# An antibody Fv against an archaeal TrmB-domain protein

The target is an archaeal transcription regulator TrmB N-terminal domain-containing protein.

Target sequence (residues cited without a prefix): MVSMEQVENDMARELMVSMDVIKVYMLLIRKGMLNAREIADELKIDISKVNDALSNLLRDGACIEINGRYEALNPRFAVTNMYRMLCLRMNREVKRNERIDGIASILEKVYDDARR

Starting Fv (heavy chain H: and light chain L:, each numbered sequentially): VH: QVQLVQSGGEVKKPGASVKVSCKASGYLFDFLAISWVRQAPGQGLEWMGWIDQEDGETNYEQKFQGRVTMTTDTSTGTAYMELRSLTSDDTAVYYCARTLLWRLIFGGSMLLLVWGQGTTVTVSS VL: DIQLTQSPDSLAVSLGERATINCKSSQSLYDEFLEVSLLAWYQQKPGQPPKLLIYWDSERLSGVPDRFSGSGSGTDFTLTISSLQAEDVAVYYCQQSLSEQATFGGGTKVDIK

This is the structural model for those sequences.
Amino acid sequence: MVSMEQVENDMARELMVSMDVIKVYMLLIRKGMLNAREIADELKIDISKVNDALSNLLRDGACIEINGRYEALNPRFAVTNMYRMLCLRMNREVKRNERIDGIASILEKVYDDARR
Amino acid sequence: QVQLVQSGGEVKKPGASVKVSCKASGYLFDFLAISWVRQAPGQGLEWMGWIDQEDGETNYEQKFQGRVTMTTDTSTGTAYMELRSLTSDDTAVYYCARTLLWRLIFGGSMLLLVWGQGTTVTVSS
Amino acid sequence: DIQLTQSPDSLAVSLGERATINCKSSQSLYDEFLEVSLLAWYQQKPGQPPKLLIYWDSERLSGVPDRFSGSGSGTDFTLTISSLQAEDVAVYYCQQSLSEQATFGGGTKVDIK
């Protein structure tokens, strides 16, 4: 059984993003719609780091914003999108990646369970 | 509180112009796009275009190309839509919408997340 | 240029019964990389601005009742309200998400029979 800590570490490594980005995304898939202050309070990190993470997630197609609150997009799309954006930033050909797809599948179950 | 508040209704003569404002307040990020959508009486929604608030780039629906200008004033958090050479066919409610626009992924798709209350523009002789 | 055609134009459904709204696109909205169709559904209640309900074919926005569901293929899409409630009286619009230029369907008015 793969631990969620290992999935989060693998995600940060494969997507080349900070653990703050991963922690914010993971909180949103578990808790649903939150504002930046609630995220900062829950994760015990500076709101400036939360804002930076949210900006990255919005731009990379990993969350959406409704009236100052943020909702994670389904990992099936969000993880794949973050990977596509990494490839574009690195000037790499966008191809399917089995490790990325595996992470997306694991996290989709977490996402689905949190929503019912 | 977060909100989009639009300017009040207007009555215009054919050939005139109208400029509708849309003030965003309470939002953390101002880089999301603003779309403008209109709705004639008893009719459906008609997308007019968007403005990217980060760089001021615009994309107008072909029907409005040449008649519409969309701008932003980042110091006040206000977006504007000006429609020129009005006819009675331009009588409608005009909405602004805070838009998540992904130009490099999702085939350039967008979601119109939060809408203003609408501004009624009546064009009559 | 993508055309969206909704049917029916109007629909009357008994309280608690199923309402079904169709949207057809003139070209595929399927994103092969994500393996999903990029279609959204909006609800507009009388006297109100539209609000987003469902995006990317079947993804329900938080706070939207689970009686609302979307499904479809690359060109043919359905919004279903499994048990119509009084507050669901509205006009429903599909909108493509696969373009820097949005296109709305003509709308479907849903009323209580």

All structures and binding effects here are model predictions, and experiments might show otherwise.

## Mutant 1

Following H:L32H + H:E54W + H:W102N, the complex shows impaired predicted binding, so the starting design remains the parent. In CDR-H3, H:W102 hydrogen-bonds to the L58 backbone and lies against G61, I64 and L73, whereas the small, polar asparagine only grazes N81. H:E54W removes a CDR-H2 salt bridge to R59 and offers nothing in its place. H:H32 does reach L58, but the other two losses probably outweigh that.

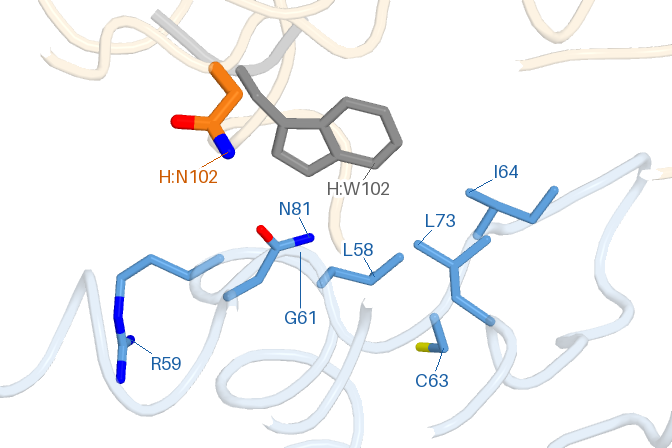
H:W102N near target L58, G61, I64, L73 and N81, with the old side chain gray, the new one orange and target residues blue. These views use one predicted model apiece and draw its polar contacts as dashes; some don't hold up in repeat predictions, and the text doesn't count them.

## Mutant 2

H:F29L + H:I105A + L:F33D makes predicted binding weaker. In CDR-H1, H:F29 covers Y70 and the helical face formed by N51, L54, S55 and L58; leucine makes no lasting contact. H:A105 gives up most of the isoleucine's contact with N81, R84 and M85. In CDR-L1, L:F33 spans T80, R84 and the V94–R96 loop, while aspartate offers only a salt bridge to R84. The pose also shifts, so no single substitution can be blamed.

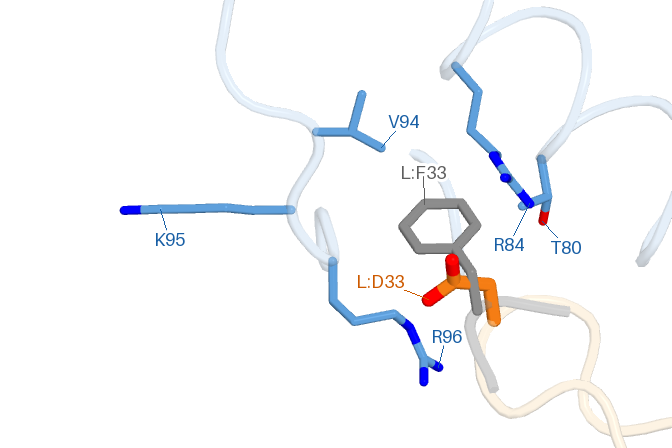
L:F33D with target T80, R84, V94, K95 and R96.

## Mutant 3

The predicted effect of H:L111F + L:D31S + L:S62R on affinity is strongly detrimental. L:D31S removes a salt bridge to R84. In CDR-L2, L:S62 hydrogen-bonds to E71 on a target strand. Arginine pairs with E71 and reaches the backbone of L28 and I29, but brings its positive charge close to R115. That repulsion and the lost bridge are plausible causes. Neither side chain at H:111 engages the target.

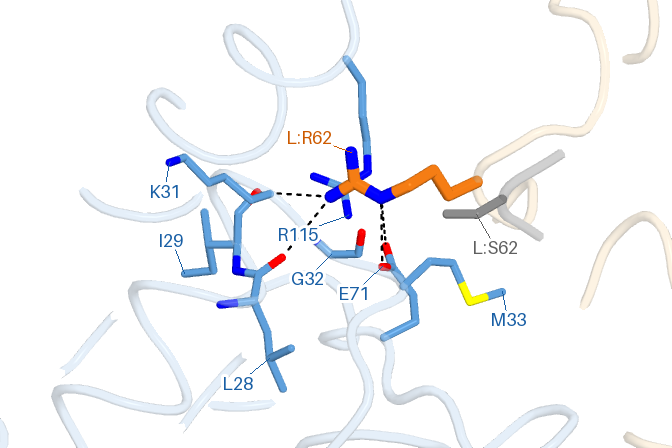
L:S62R with target L28, I29, M33, E71 and R115.

## Mutant 4

Following H:Y27H + H:F29W + L:L34E, the modelled complex shows impaired binding. Tryptophan, like leucine before it, fails to hold the L54/L58 patch from H:29, suggesting that shape matters as well as hydrophobicity. L:E34 trades the leucine's contacts with F77 and T80 for a salt bridge to R84, and H:27 stays marginal. Elsewhere, the H:E54–R59 bridge is lost.

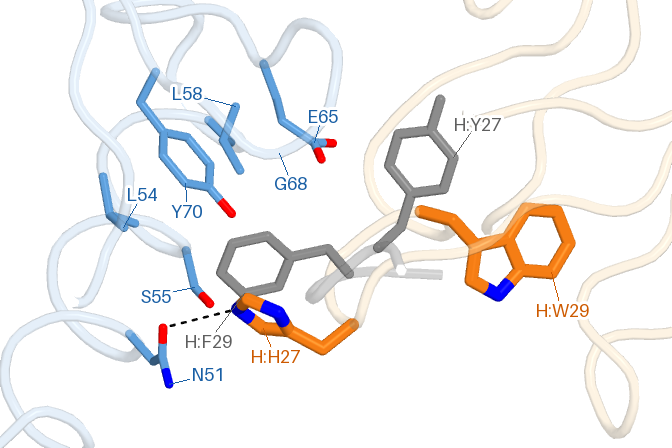
H:F29W and H:Y27H with target N51, L54, S55, L58, E65 and Y70.

## Mutant 5

H:L28F + H:L32Y + L:L34Y makes predicted binding stronger, and this mutant becomes the parent. H:F28 moves from the leucine's marginal role onto N51, L54, S55, L58 and Y70, taking over helix contacts from H:F29. H:Y32 turns a glancing contact with E65 into a hydrogen bond. L:Y34 keeps F77 and T80 and adds a hydrogen bond to N81. Tyrosine plausibly suits these partly polar surfaces by offering both a ring and a hydroxyl, though the three contributions cannot be separated.

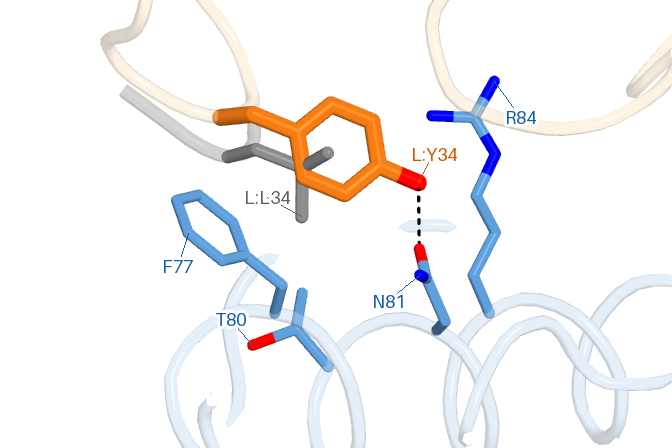
L:L34Y with target F77, T80, N81 and R84.

## Mutant 6

The predicted effect of H:L100K on affinity is beneficial, and the lysine is carried forward. At this CDR-H3 position, leucine only brushes I64 in the parent, and lysine only brushes L58. CDR-H1 rearranges: H:F29 regains N51 and makes a backbone hydrogen bond to E65, while H:F28 lets go of N51 and L54. The gain belongs to this one substitution, but its direct contacts do not explain it.

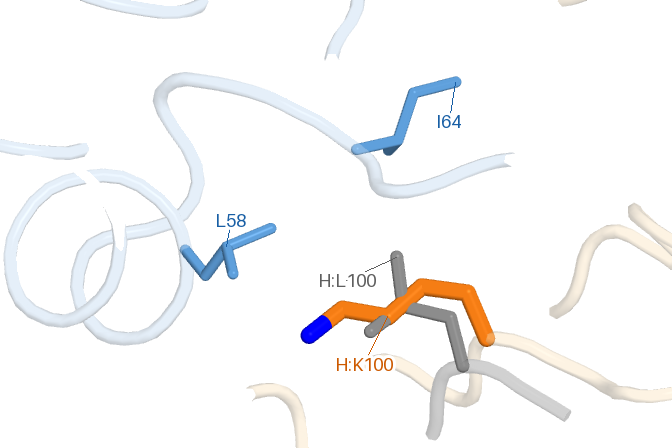
H:L100K with target L58 and I64.

## Mutant 7

Following H:F31L + H:W102F + H:I105A, the complex shows improved predicted binding, giving a new parent. H:F31 had lost touch with the target, and leucine restores contact with L58. H:F102 sits against G61, where the tryptophan lay against I64; glycine leaves room for a ring to approach the backbone. H:A105 largely withdraws from N81 and R84, as in mutant 2, so it may simply be tolerated.

H:F28 also returns to N51 and L54, and in this model H:K100 hydrogen-bonds to the L58 backbone. The improvement belongs to the combination.

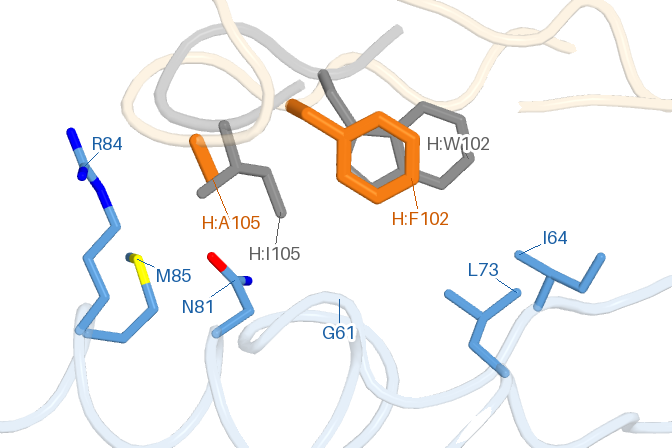
H:I105A and H:W102F with target G61, I64, L73, N81, R84 and M85.

## Mutant 8

H:R103V + H:F106D + L:L61V makes predicted binding weaker, and the parent stands. H:F106 rests on F77 and N81 along a target helix, and aspartate abandons both. H:V103 gains a backbone hydrogen bond to R84 where arginine had no stable contact, but neighbouring H:L104 loses L88. L:V61, replacing a peripheral leucine, reaches I66 while H:L113 loses it, which looks more like an exchange than a gain.

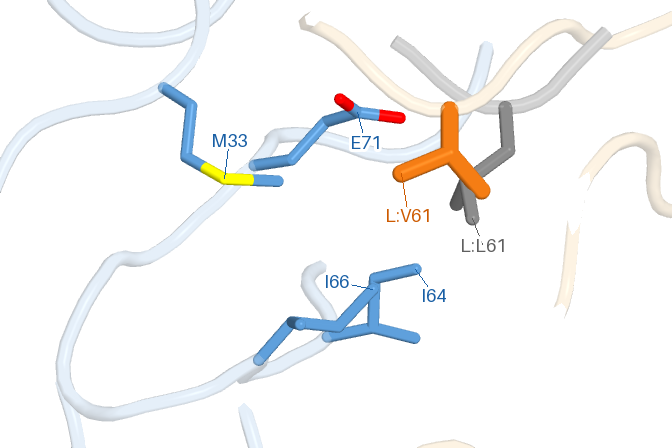
L:L61V with target M33, I64, I66 and E71.

## Mutant 9

The expected effect of H:L112M + L:F33D + L:Q101D on affinity is detrimental. Neither H:112 nor L:101 engages the target, before or after. L:D33 again forms a salt bridge to R84, at the expense of the ring's broad contact and a backbone hydrogen bond to R96. That trade is the most visible change, although indirect effects of the other two substitutions remain possible.

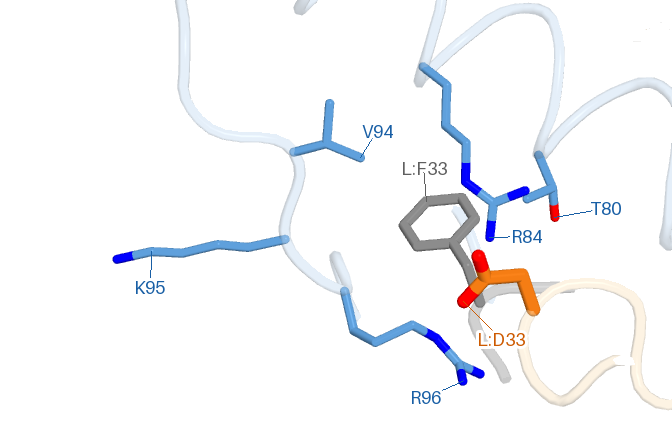
L:F33D with target T80, R84 and the V94–R96 loop.

## Mutant 10

Following H:F106D alone, the modelled complex shows impaired binding. This isolates one part of mutant 8. Contact with F77 and N81 disappears, and H:L104 loses both L88 and its backbone hydrogen bond to R84. A short carboxylate is a poor partner for F77, and the phenylalanine probably also helps seat this stretch of CDR-H3 along the helix.

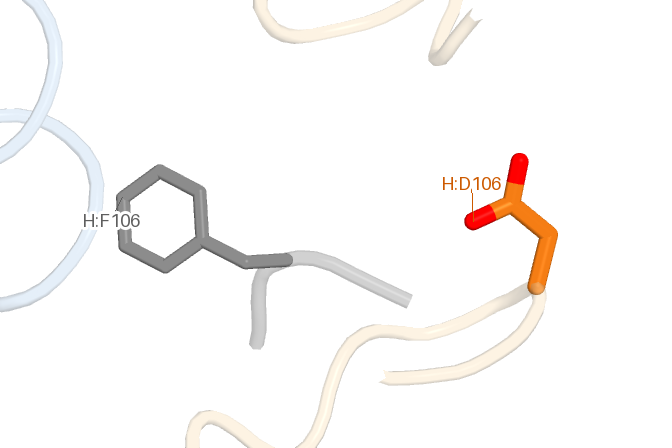
H:F106D, with the old binder laid onto the new pose and no target residue close enough to draw.

## Mutant 11

H:R103V on its own makes predicted binding weaker. The arginine has no persistent target contact, and valine again adds a backbone hydrogen bond to R84. However, H:L104 comes off L88, and H:F106 comes off F77 and N81. The β-branched valine may reshape the loop, costing more in neighbouring contacts than the new bond repays.

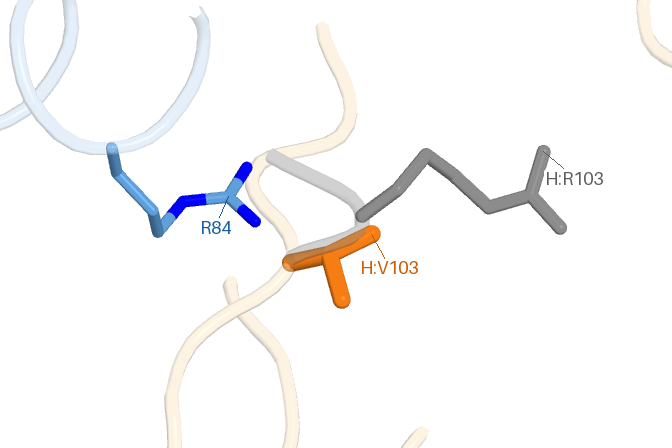
H:R103V with target R84, the old binder laid onto the new pose.

## Mutant 12

The predicted effect of H:Q53L + H:R103V + L:Q101D on affinity is detrimental. H:53 and L:101 remain clear of the target. H:V103 now touches M85 as well as bonding to R84, yet H:L104 and H:F106 lose the same contacts as in mutant 11. The valine could account for the result, and the other two substitutions do not rescue it.

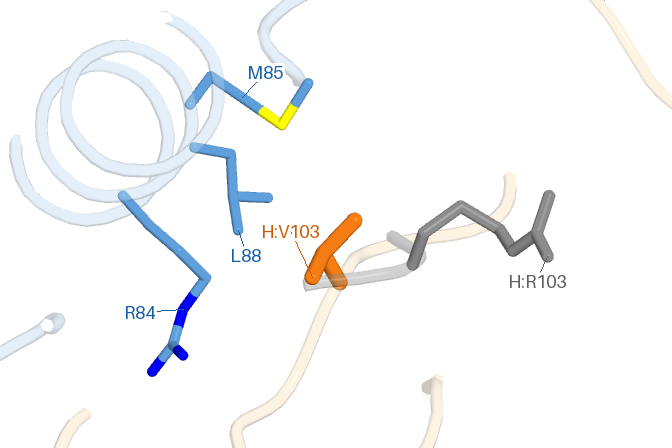
H:R103V with target R84, M85 and L88, the old binder laid onto the new pose.

## Mutant 13

Following L:D31Y + L:F33D + L:S97A, predicted binding is essentially unchanged, and the parent is kept. L:D33 once more swaps broad contact for the R84 salt bridge. L:D31 no longer engages the target in this parent, and tyrosine only skims R84; L:97 makes no contact either way.

Losing the L:F33 ring is therefore not always costly. Removing the charge at L:31 may make a nearby aspartate easier to accommodate, but the contacts do not establish this.

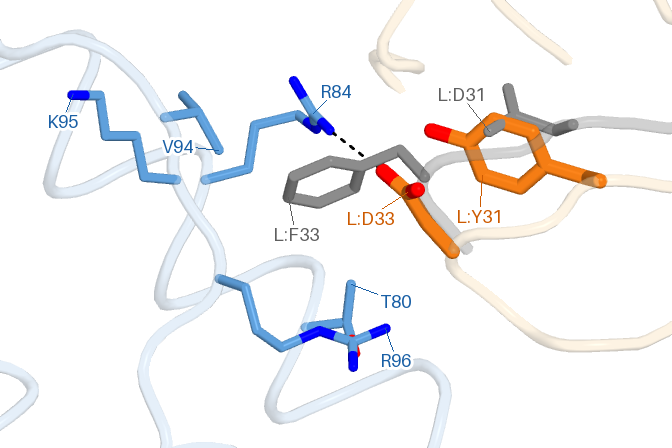
L:F33D and L:D31Y with target T80, R84, V94, K95 and R96.

## Mutant 14

H:A105Q + L:E59I + L:L61K makes predicted binding much weaker. H:Q105 reaches further than alanine, touching N81 and M85 and hydrogen-bonding to the D60 backbone, while H:F102 leaves G61. In CDR-L2, L:I59 keeps F77 but cannot make the glutamate's hydrogen bond to N74. The formerly peripheral L:61 now sets a lysine against hydrophobic I66, which H:L113 loses. Crowding near G61, the lost bond and the awkwardly placed charge could all contribute.

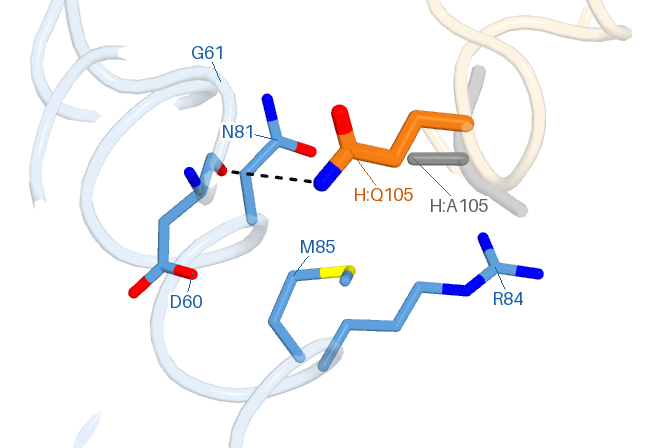
H:A105Q with target D60, G61, N81, R84 and M85.

## Mutant 15

The expected effect of H:M110P on affinity is detrimental. Neither methionine nor proline engages the target, yet H:L104 loses L88 and H:F106 loses F77. Proline restricts the backbone and lacks an amide hydrogen, so the likely explanation is an altered CDR-H3 conformation.

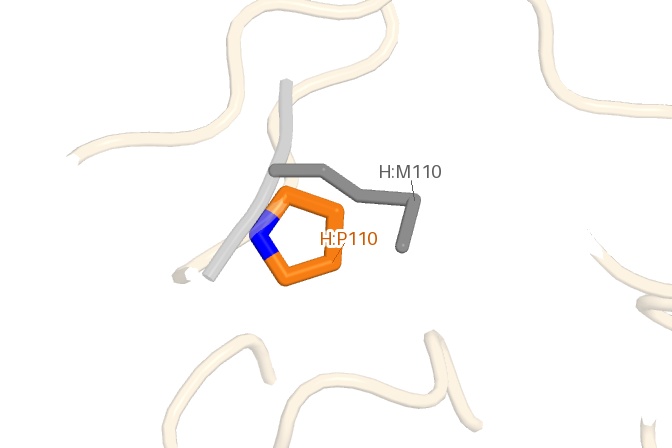
H:M110P, with no target residue close enough to draw.

## Mutant 16

Following H:F28R + H:G108T + L:F33E, the complex shows impaired predicted binding. H:R28 hydrogen-bonds to N51 and S55 but gives up the ring's contact with L54, L58 and Y70. L:E33 only skirts the surface that phenylalanine covered, and H:108 stays out of contact. R59 changes partner from H:E54 to H:D30. The new polar interactions probably fail to make up for the two lost rings.

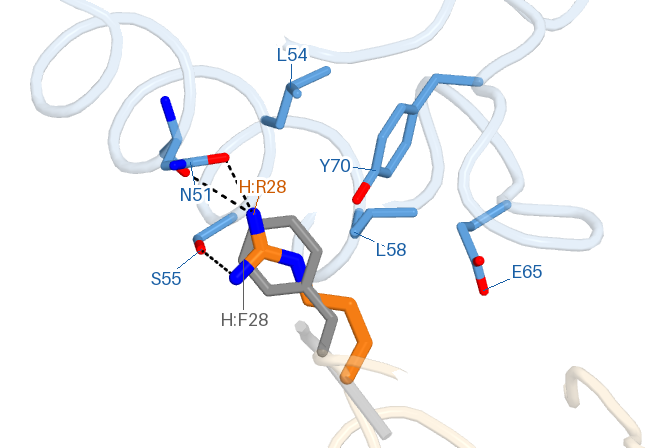
H:F28R with target N51, L54, S55, L58, E65 and Y70.

## The best design

Mutant 7 is the best overall, with a confidently modelled interface and much stronger predicted binding than the starting Fv. It carries H:L28F + H:F31L + H:L32Y + H:L100K + H:W102F + H:I105A + L:L34Y.

Final sequence: VH: QVQLVQSGGEVKKPGASVKVSCKASGYFFDLYAISWVRQAPGQGLEWMGWIDQEDGETNYEQKFQGRVTMTTDTSTGTAYMELRSLTSDDTAVYYCARTKLFRLAFGGSMLLLVWGQGTTVTVSS VL: DIQLTQSPDSLAVSLGERATINCKSSQSLYDEFYEVSLLAWYQQKPGQPPKLLIYWDSERLSGVPDRFSGSGSGTDFTLTISSLQAEDVAVYYCQQSLSEQATFGGGTKVDIK

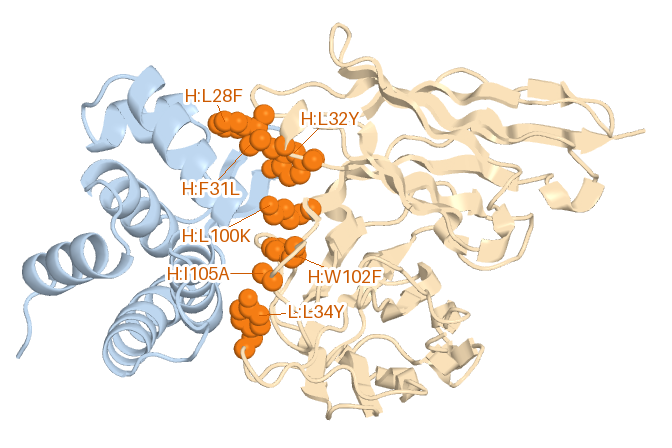
The final complex, with the target pale blue, the binder pale orange and side chains that differ from the start as orange spheres.

## What this target wants

The predictions favor a phenylalanine over L54, L58 and Y70, supplied by H:F28, with H:L31 also against L58. Nearby they favor lysine over leucine at H:100 and a ring at H:102 against G61. The I64–I66 strand takes aliphatic side chains at H:113 and H:114, while its E65 pairs with H:Y32 and H:R98.

Around L73 and the F77–L88 helix, the favored partners are mostly aromatic or hydrophobic: H:L104, H:F106, L:Y55, L:W56 and L:Y34, which also hydrogen-bonds to N81 and R84. L:F33 covers the V94–R96 loop, and no acidic replacement is part of a predicted improvement, though one combination breaks even. The models also retain the polar pairs H:E54–R59, L:E35–R96, L:E59–N74 and L:S62–E71.

The clearest substitutions to avoid are H:F106D, H:R103V and H:M110P, each predicted to weaken binding alone. The last two suggest that CDR-H3 residues matter even when they do not touch the target. Arginine at H:28 or L:62, lysine at L:61 and isoleucine at L:59 are suspect too, though tested only in combinations. Overall, the predictions favor adding polar bonds while preserving hydrophobic contact and loop shape.